Editing a nanobody against a DUF86 domain-containing protein

The target was a DUF86 domain-containing protein from Chloroflexota.

Target sequence: MSNEFLDYVEDILDAMEKAEILLDGVTFDELVNDFRINFAVFRALEIVGEATKRLPMTLRDQYPDVPWKEMAGMRDRIIHGYDVVEYKIVWDTIKRRIPIVRPHIQQILEDYEGA

Starting nanobody, numbered sequentially along the chain: QVQLQESGGGLVQAGGSLRLSCAASGSGFTINIMGWYRQAPGKEREFVAGILRAGGATYADSVKGRFTISRDNAKNTVYLQMNSLKPEDTAVYYCAVLARDDDDDDGENAVHKLYWGQGTQVTVSS

Here is the predicted structure of the unmutated complex.
Amino acid sequence: MSNEFLDYVEDILDAMEKAEILLDGVTFDELVNDFRINFAVFRALEIVGEATKRLPMTLRDQYPDVPWKEMAGMRDRIIHGYDVVEYKIVWDTIKRRIPIVRPHIQQILEDYEGA
Amino acid sequence: QVQLQESGGGLVQAGGSLRLSCAASGSGFTINIMGWYRQAPGKEREFVAGILRAGGATYADSVKGRFTISRDNAKNTVYLQMNSLKPEDTAVYYCAVLARDDDDDDGENAVHKLYWGQGTQVTVSS
Repeated sequence: MSNEFLDYVEDILDAMEKAEILLDGVTFDELVNDFRINFAVFRALEIVGEATKRLPMTLRDQYPDVPWKEMAGMRDRIIHGYDVVEYKIVWDTIKRRIPIVRPHIQQILEDYEGA
Repeated sequence: QVQLQESGGGLVQAGGSLRLSCAASGSGFTINIMGWYRQAPGKEREFVAGILRAGGATYADSVKGRFTISRDNAKNTVYLQMNSLKPEDTAVYYCAVLARDDDDDDGENAVHKLYWGQGTQVTVSS
């Protein structure tokens, strides 16, 4: 049987990794004021949300500790992207939440490939 | 609200060991991920290790093989065993938990929040 949803898991991981790279060594003021950074970061988080929505619920139920709802709603959290509050959400997501979550998303690929 | 109480920091010689603990208290929450971050002087706070309720653990590359994370779900406590400590491990270590309010519906209404401890200083002298 094919695990076609694994492509979406890979898309999530790639986007999360790119978001972390985009803010490496970047200050909050730079995130807010440099459109080359904030446009790219918004797109990366949008990809996380869209790919998460395509994952089957049976997969999400196997990994209940992952915050799937917040990931799937990522785009809605950043649609108001011209507001200081949304930049703080973007900053917190990439600098704090993604680093603790992404390794466990990587474990999903290893679980299915190592089976 | 989830409240975090850290302990176990201190001064140690290079090559030594320390064990950090962080107890999470509060009612009506499910604590999904527990972990540790650290912040050295003049540097950004960085991820060190994280662990799921089921015990799946992850580590930053800089600490793999030297640090071990574990958790006791009955006590809602996470531990970080730090071995072979180096001066570059000197930092304030912060406990972090990702938790969800148990009163939320399982579906679209679930909201996870990230909670932080106040930090404990680890100093590794050469």

All structures and outcomes below are model predictions, and none was measured in the laboratory.

The first design combined A54S in CDR2 with L98F and H112E in CDR3. A54 had grazed target D65, L98 had rested against target P67, and H112 had contacted target P67, E70 and R97. The modelled interaction became much stronger, making this design the incumbent. In a shifted pose, S54 hydrogen-bonded to target D65, F98 lay against target R96 and R97, and E112 formed a salt bridge with that R97, despite nearby acidic target E70. Aromatic rings and carboxylates both suit arginine, so any of these contacts may have contributed.

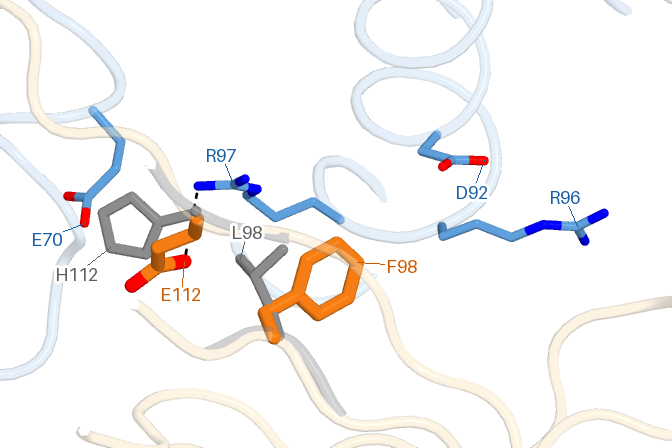
H112E and L98F near target E70, R96 and R97, with old side chains gray, new ones orange and target residues blue. Dashes in these pictures mark polar contacts in a single prediction; a bond that most other predictions lack is treated as absent in the text.

Next came F98E and V111E. F98 had lain against target R96 and R97, while V111 had brushed target R77. The pair was predicted to impair binding. E98 made salt bridges with both R96 and R97 of the target, and E111 remained peripheral. Charge pairing perhaps could not repay the loss of a broad ring and the cost of stripping water from a carboxylate.

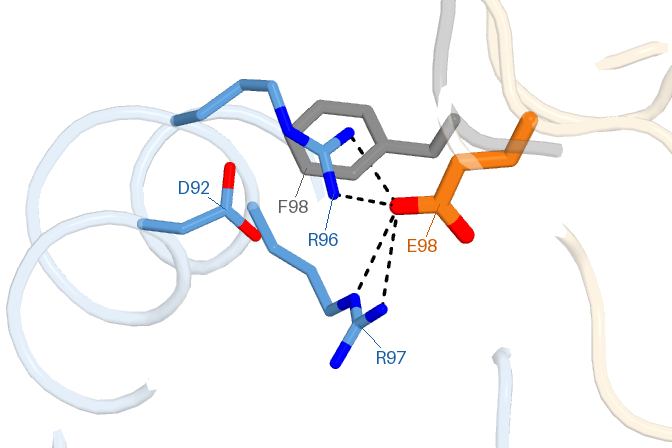
F98E near target D92, R96 and R97.

The third design carried L52N, F98L and D106L. L52 had sat against target D65 and H104, F98 against the target arginines, and the backbone of D106 had bonded to target K69. It underperformed badly in silico. The pose shifted: N52 kept the same neighbours, L98 returned to target P67, L106 had no lasting partner, and S54 lost its bonds to target D65. The ring at 98 may have helped hold the pose.

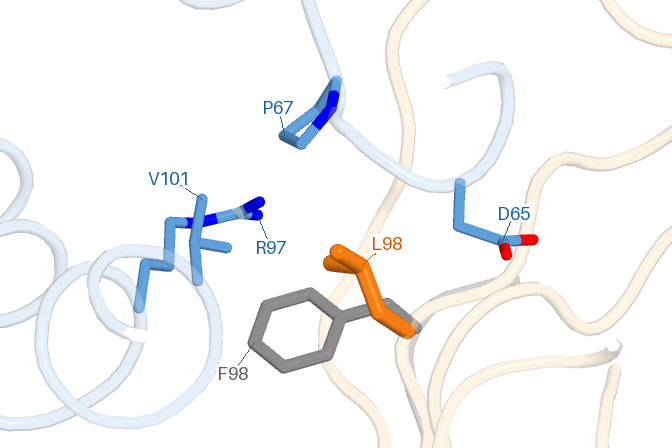
F98L near target D65, P67 and R97.

T58I and L114F followed. T58, in CDR2, had hydrogen-bonded to target H104 and the backbone of target I100, while L114, in CDR3, had leaned on target D92 and R96. This was expected to be a much weaker binder, and no reliable complex emerged. Isoleucine lacks threonine's hydroxyl, and phenylalanine may have been too bulky.

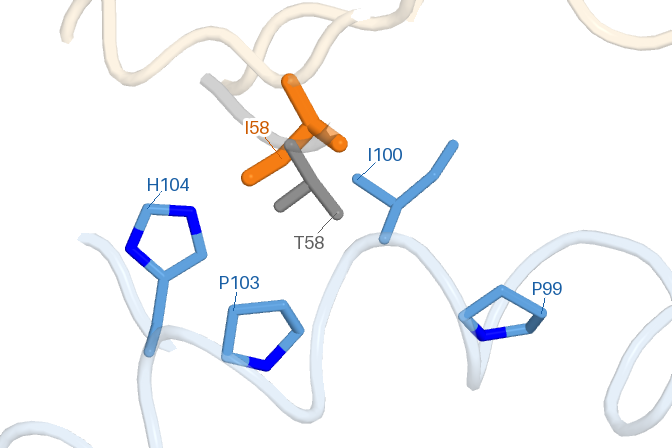
T58I near target I100, P103 and H104.

The fifth design paired I33L in CDR1 with E108D in CDR3. I33 had touched target I100, and E108 had sat near the like charge of target D76. The edits were predicted to improve binding, and both were carried forward. L33 still met target I100, while D108 gained a backbone hydrogen bond with target G73. Eased repulsion or a better leucine fit could explain the gain.

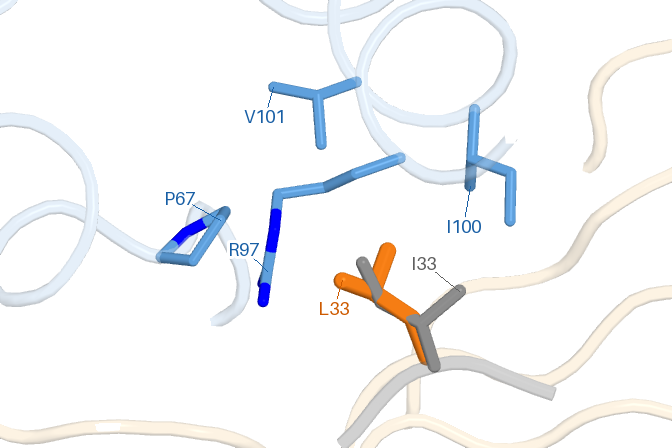
I33L near target P67, I100 and V101.

D105H and D108Y altered CDR3, where D105 had formed a salt bridge with target K69 and D108 had bonded to target G73. The modelled interaction was essentially unchanged, and the incumbent stayed. Neither new residue held a steady contact, suggesting that the old ones had contributed little.

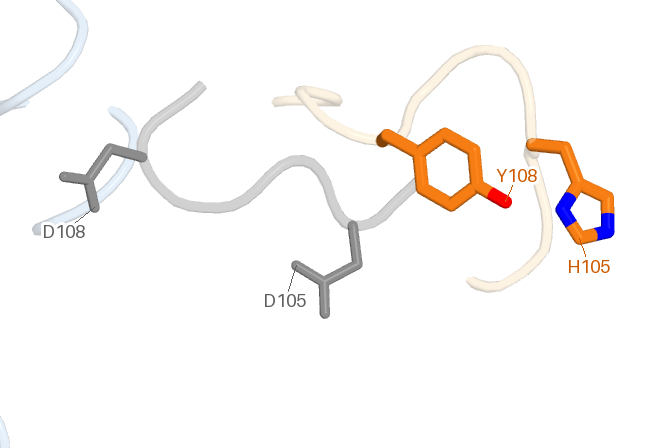
D108Y and D105H, with no target residue close enough to be drawn.

L52Q, F98W and G107W came next. L52 had contacted target D65 and H104, F98 target R96 and R97, and G107 had skimmed target K69. Predicted binding fell sharply, and the nanobody could not be placed with confidence. A polar residue at 52 or an oversized ring at 98 could have been responsible.

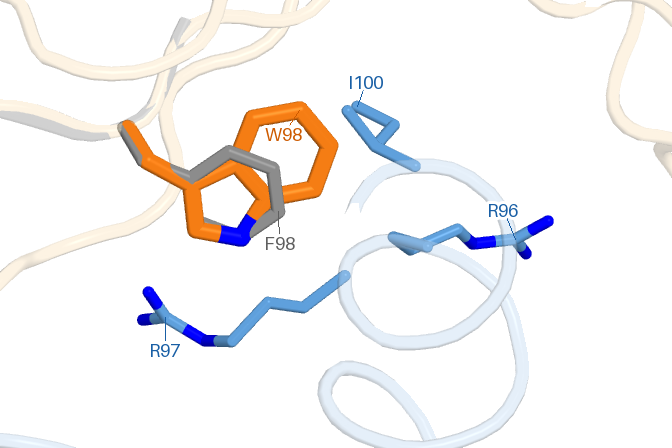
F98W, overlaid on the incumbent's pose, near target R96, R97 and I100.

The eighth design combined T58S and A110S. T58 had bonded to target I100 and H104 and touched target P103, while A110, in CDR3, had rested on target K69. It outperformed the incumbent in silico and replaced it. S58 kept the hydrogen bonds and also nestled against target I100, whereas S110 made only glancing contacts. Dropping a methyl group perhaps let the hydroxyl settle better, though neither edit was tried alone.

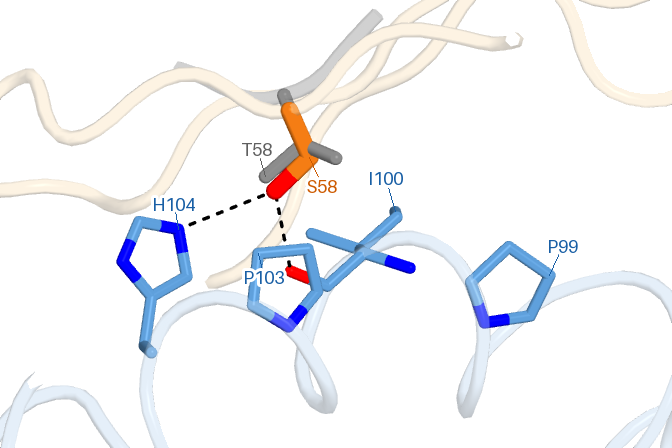
T58S near target I100, P103 and H104.

N32L, L52Y and N109S touched all three CDRs. N32 had bonded to the backbone of target D65, L52 had lain against target D65 and H104, and N109 had lacked a regular partner. The modelled interaction became far weaker, leaving the pose uncertain. Leucine could not supply asparagine's side-chain hydrogen bond, and tyrosine may have crowded position 52.

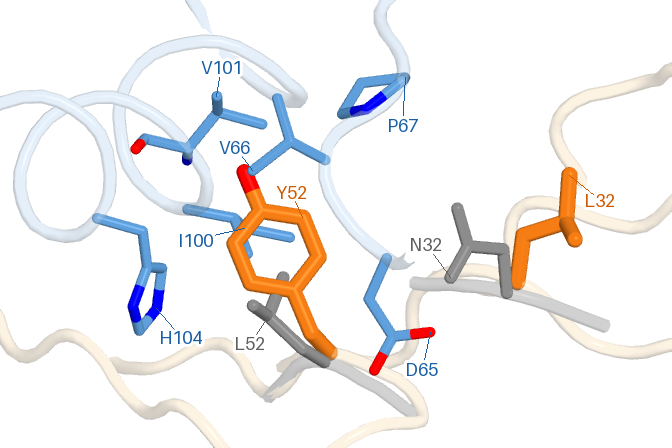
L52Y and N32L, overlaid on the incumbent's pose, near target D65 and H104.

The tenth design introduced S54Y and G107Y. S54 had bonded to target D65 through both backbone and side chain, and G107 had grazed target K69. It performed about as well as the incumbent in silico and was not kept. Y54 retained the backbone bond and leaned on target D65, while Y107 found no stable contact. New backbone bonds from binder R53 and G56 to target D65 may have offset those lost from serine's hydroxyl and binder N32.

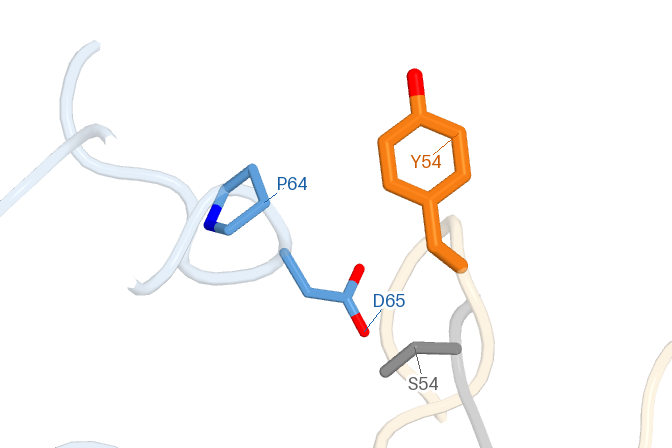
S54Y near target P64 and D65.

V111H and E112H changed neighbouring CDR3 residues. V111 had brushed target R77, and E112 had paired with target R97. The edits were predicted to impair binding severely, and gave no dependable complex. Losing the salt bridge was a likely cause, since histidine carries no negative charge.

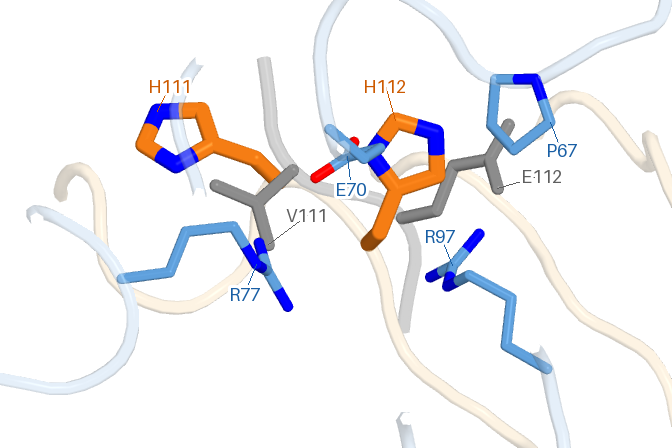
E112H and V111H, overlaid on the incumbent's pose, near target E70, R77 and R97.

In the twelfth design, L52Y joined A57N and L114R. L52 had contacted target D65 and H104, A57 had just reached that histidine, and L114 had touched target D92 and R96. A much weaker binder was expected, and its placement was unresolved. Besides possible crowding at 52, R114 might have repelled target R96.

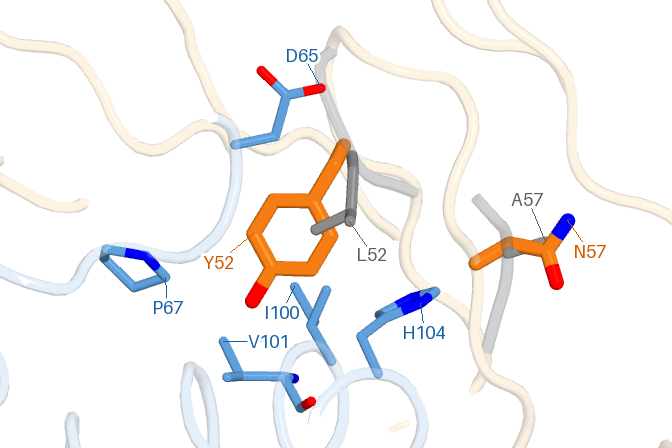
L52Y and A57N, overlaid on the incumbent's pose, near target D65 and H104.

G50L and S54I both lay in CDR2, where G50 had skimmed target I100 and S54 had bonded to target D65. The design greatly underperformed in silico, with no trustworthy pose. Because tyrosine had been tolerated at 54, suspicion fell on the added bulk at 50, although isoleucine's branched shape could also have interfered.

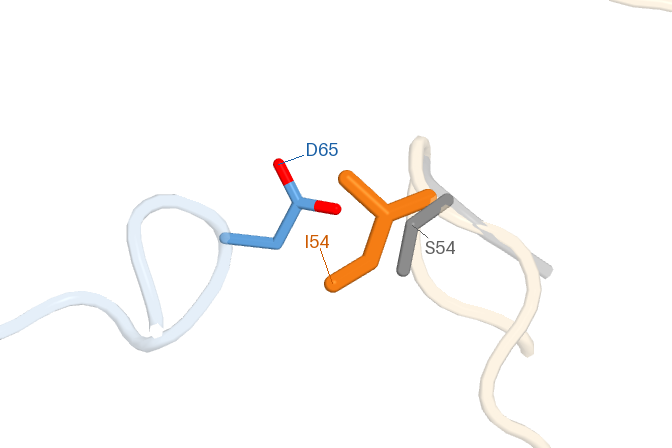
S54I, overlaid on the incumbent's pose, near target D65.

L33Y and S110R followed. L33 had rested against target I100, and S110 had lightly touched target K69 and E70. The modelled interaction weakened greatly. Yet Y33 bonded to the backbone of target D65 and met target P67, I100 and V101, while R110 grazed target R77. These contacts did not readily explain the decline, though strain or charge repulsion was possible.

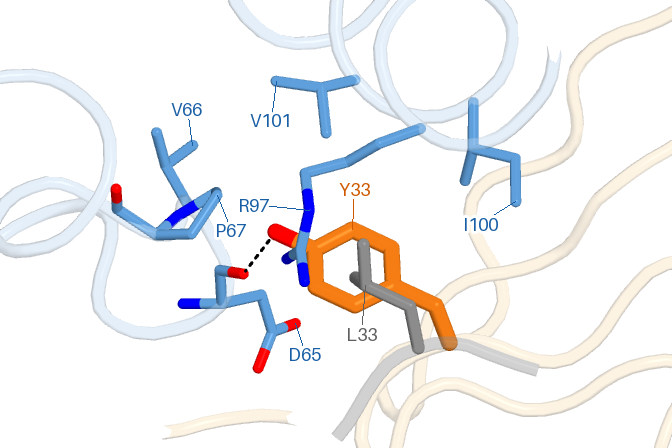
L33Y near target D65, P67, I100 and V101.

The fifteenth design carried F98Q and E112K. F98 had lain against target R96 and R97, and E112 had salt-bridged the latter. It was expected to be a far weaker binder, and no convincing arrangement was found. Removing the ring and bringing a positive charge toward the arginines probably both hurt.

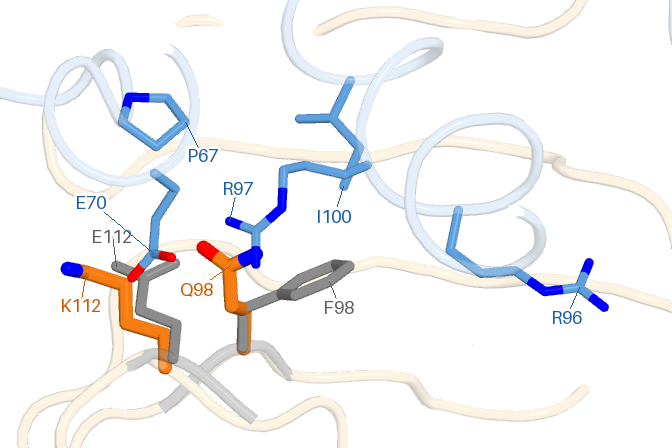
E112K and F98Q, overlaid on the incumbent's pose, near target E70, R96 and R97.

R53Q, G56D and E112L were tried together. R53 had brushed target D65, G56 had made a backbone bond to target H104, and E112 had paired with target R97. They were predicted to impair binding greatly. Q53 stayed marginal, D56 lost the backbone bond, and L112 touched target P67 and E70. Nonpolar contact apparently could not replace the salt bridge, though losing glycine's flexibility may also have mattered.

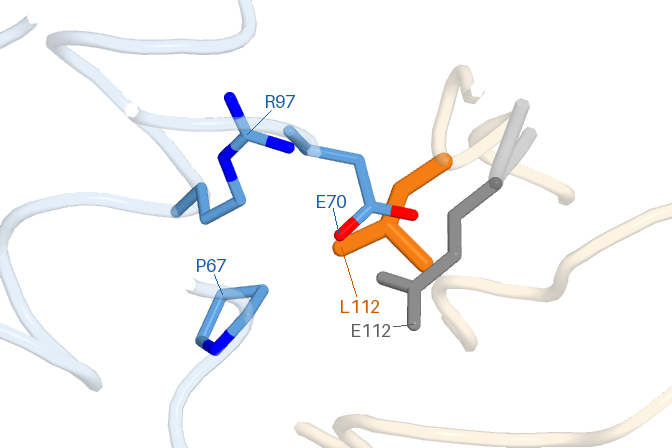
E112L near target P67, E70 and R97.

N32Q and L52R lengthened two side chains. N32 had bonded to the backbone of target D65, and L52 had sat against target D65 and H104. The modelled interaction was much weaker and its geometry unreliable. Arginine might have paired with the aspartate, but the longer residues perhaps did not fit.

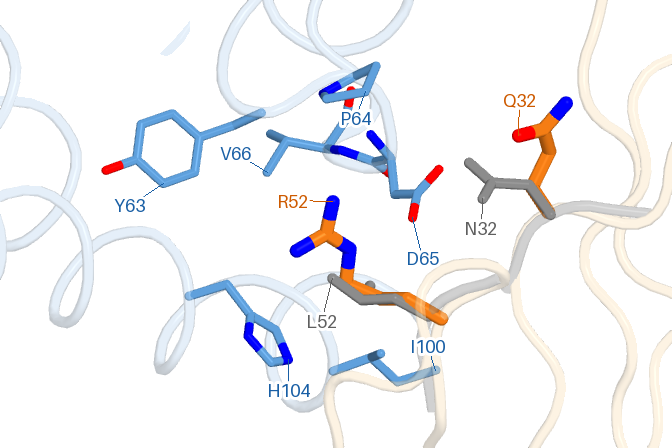
L52R and N32Q, overlaid on the incumbent's pose, near target D65 and H104.

L52M, A57S and S58F altered CDR2. L52 had contacted target D65 and H104, A57 had grazed the histidine, and S58 had bonded to target I100 and H104. The design heavily underperformed in silico and yielded no credible complex. Phenylalanine removed the hydroxyl and added bulk, so methionine could not be blamed alone.

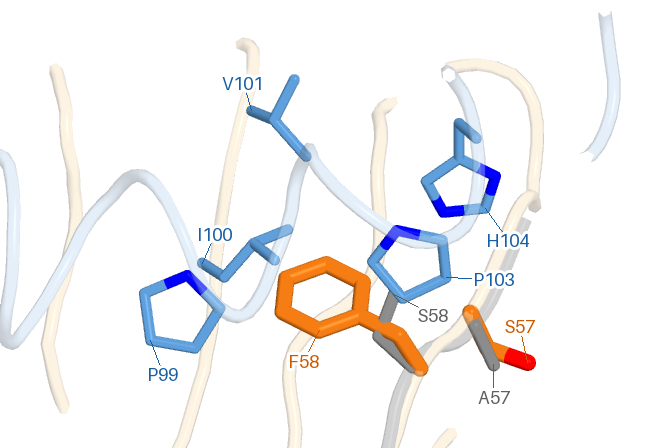
S58F and A57S, overlaid on the incumbent's pose, near target I100, P103 and H104.

The eighth design was therefore the best overall, carrying I33L, A54S, T58S, L98F, E108D, A110S and H112E. It was predicted to bind far better than the starting nanobody, with a confidently modelled interface.

Final sequence: QVQLQESGGGLVQAGGSLRLSCAASGSGFTINLMGWYRQAPGKEREFVAGILRSGGASYADSVKGRFTISRDNAKNTVYLQMNSLKPEDTAVYYCAVFARDDDDDDGDNSVEKLYWGQGTQVTVSS

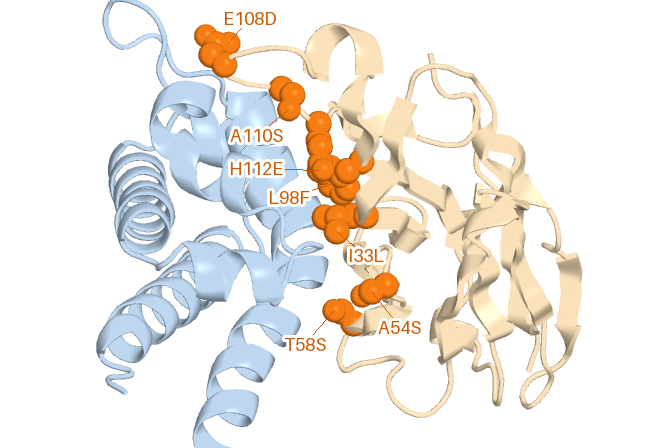
The final complex, with the target pale blue, the binder pale orange and side chains that differ from the start as orange spheres.

Although edits always came in groups, the predictions favored a consistent pattern. Target R96 and R97 were best met by phenylalanine at binder position 98 and glutamate at 112, supported by binder Y37, R45, L114 and W116, while binder R100 paired with target E70. The target surface around I100, P103 and H104 suited leucines at binder positions 33 and 52 and a small hydroxyl side chain at 58. Target D65 took hydrogen bonds from binder N32 and S54, although tyrosine was tolerated at 54. Binder positions 105, 107 and 108 appeared permissive.

The predictions disfavored every design that replaced L52, F98 or E112, and those with larger residues at 32, 50, 56 or 114, an aromatic at 33, or a nonpolar side chain at 58. Close fit and well-placed hydrogen bonds appeared to serve this target better than added bulk.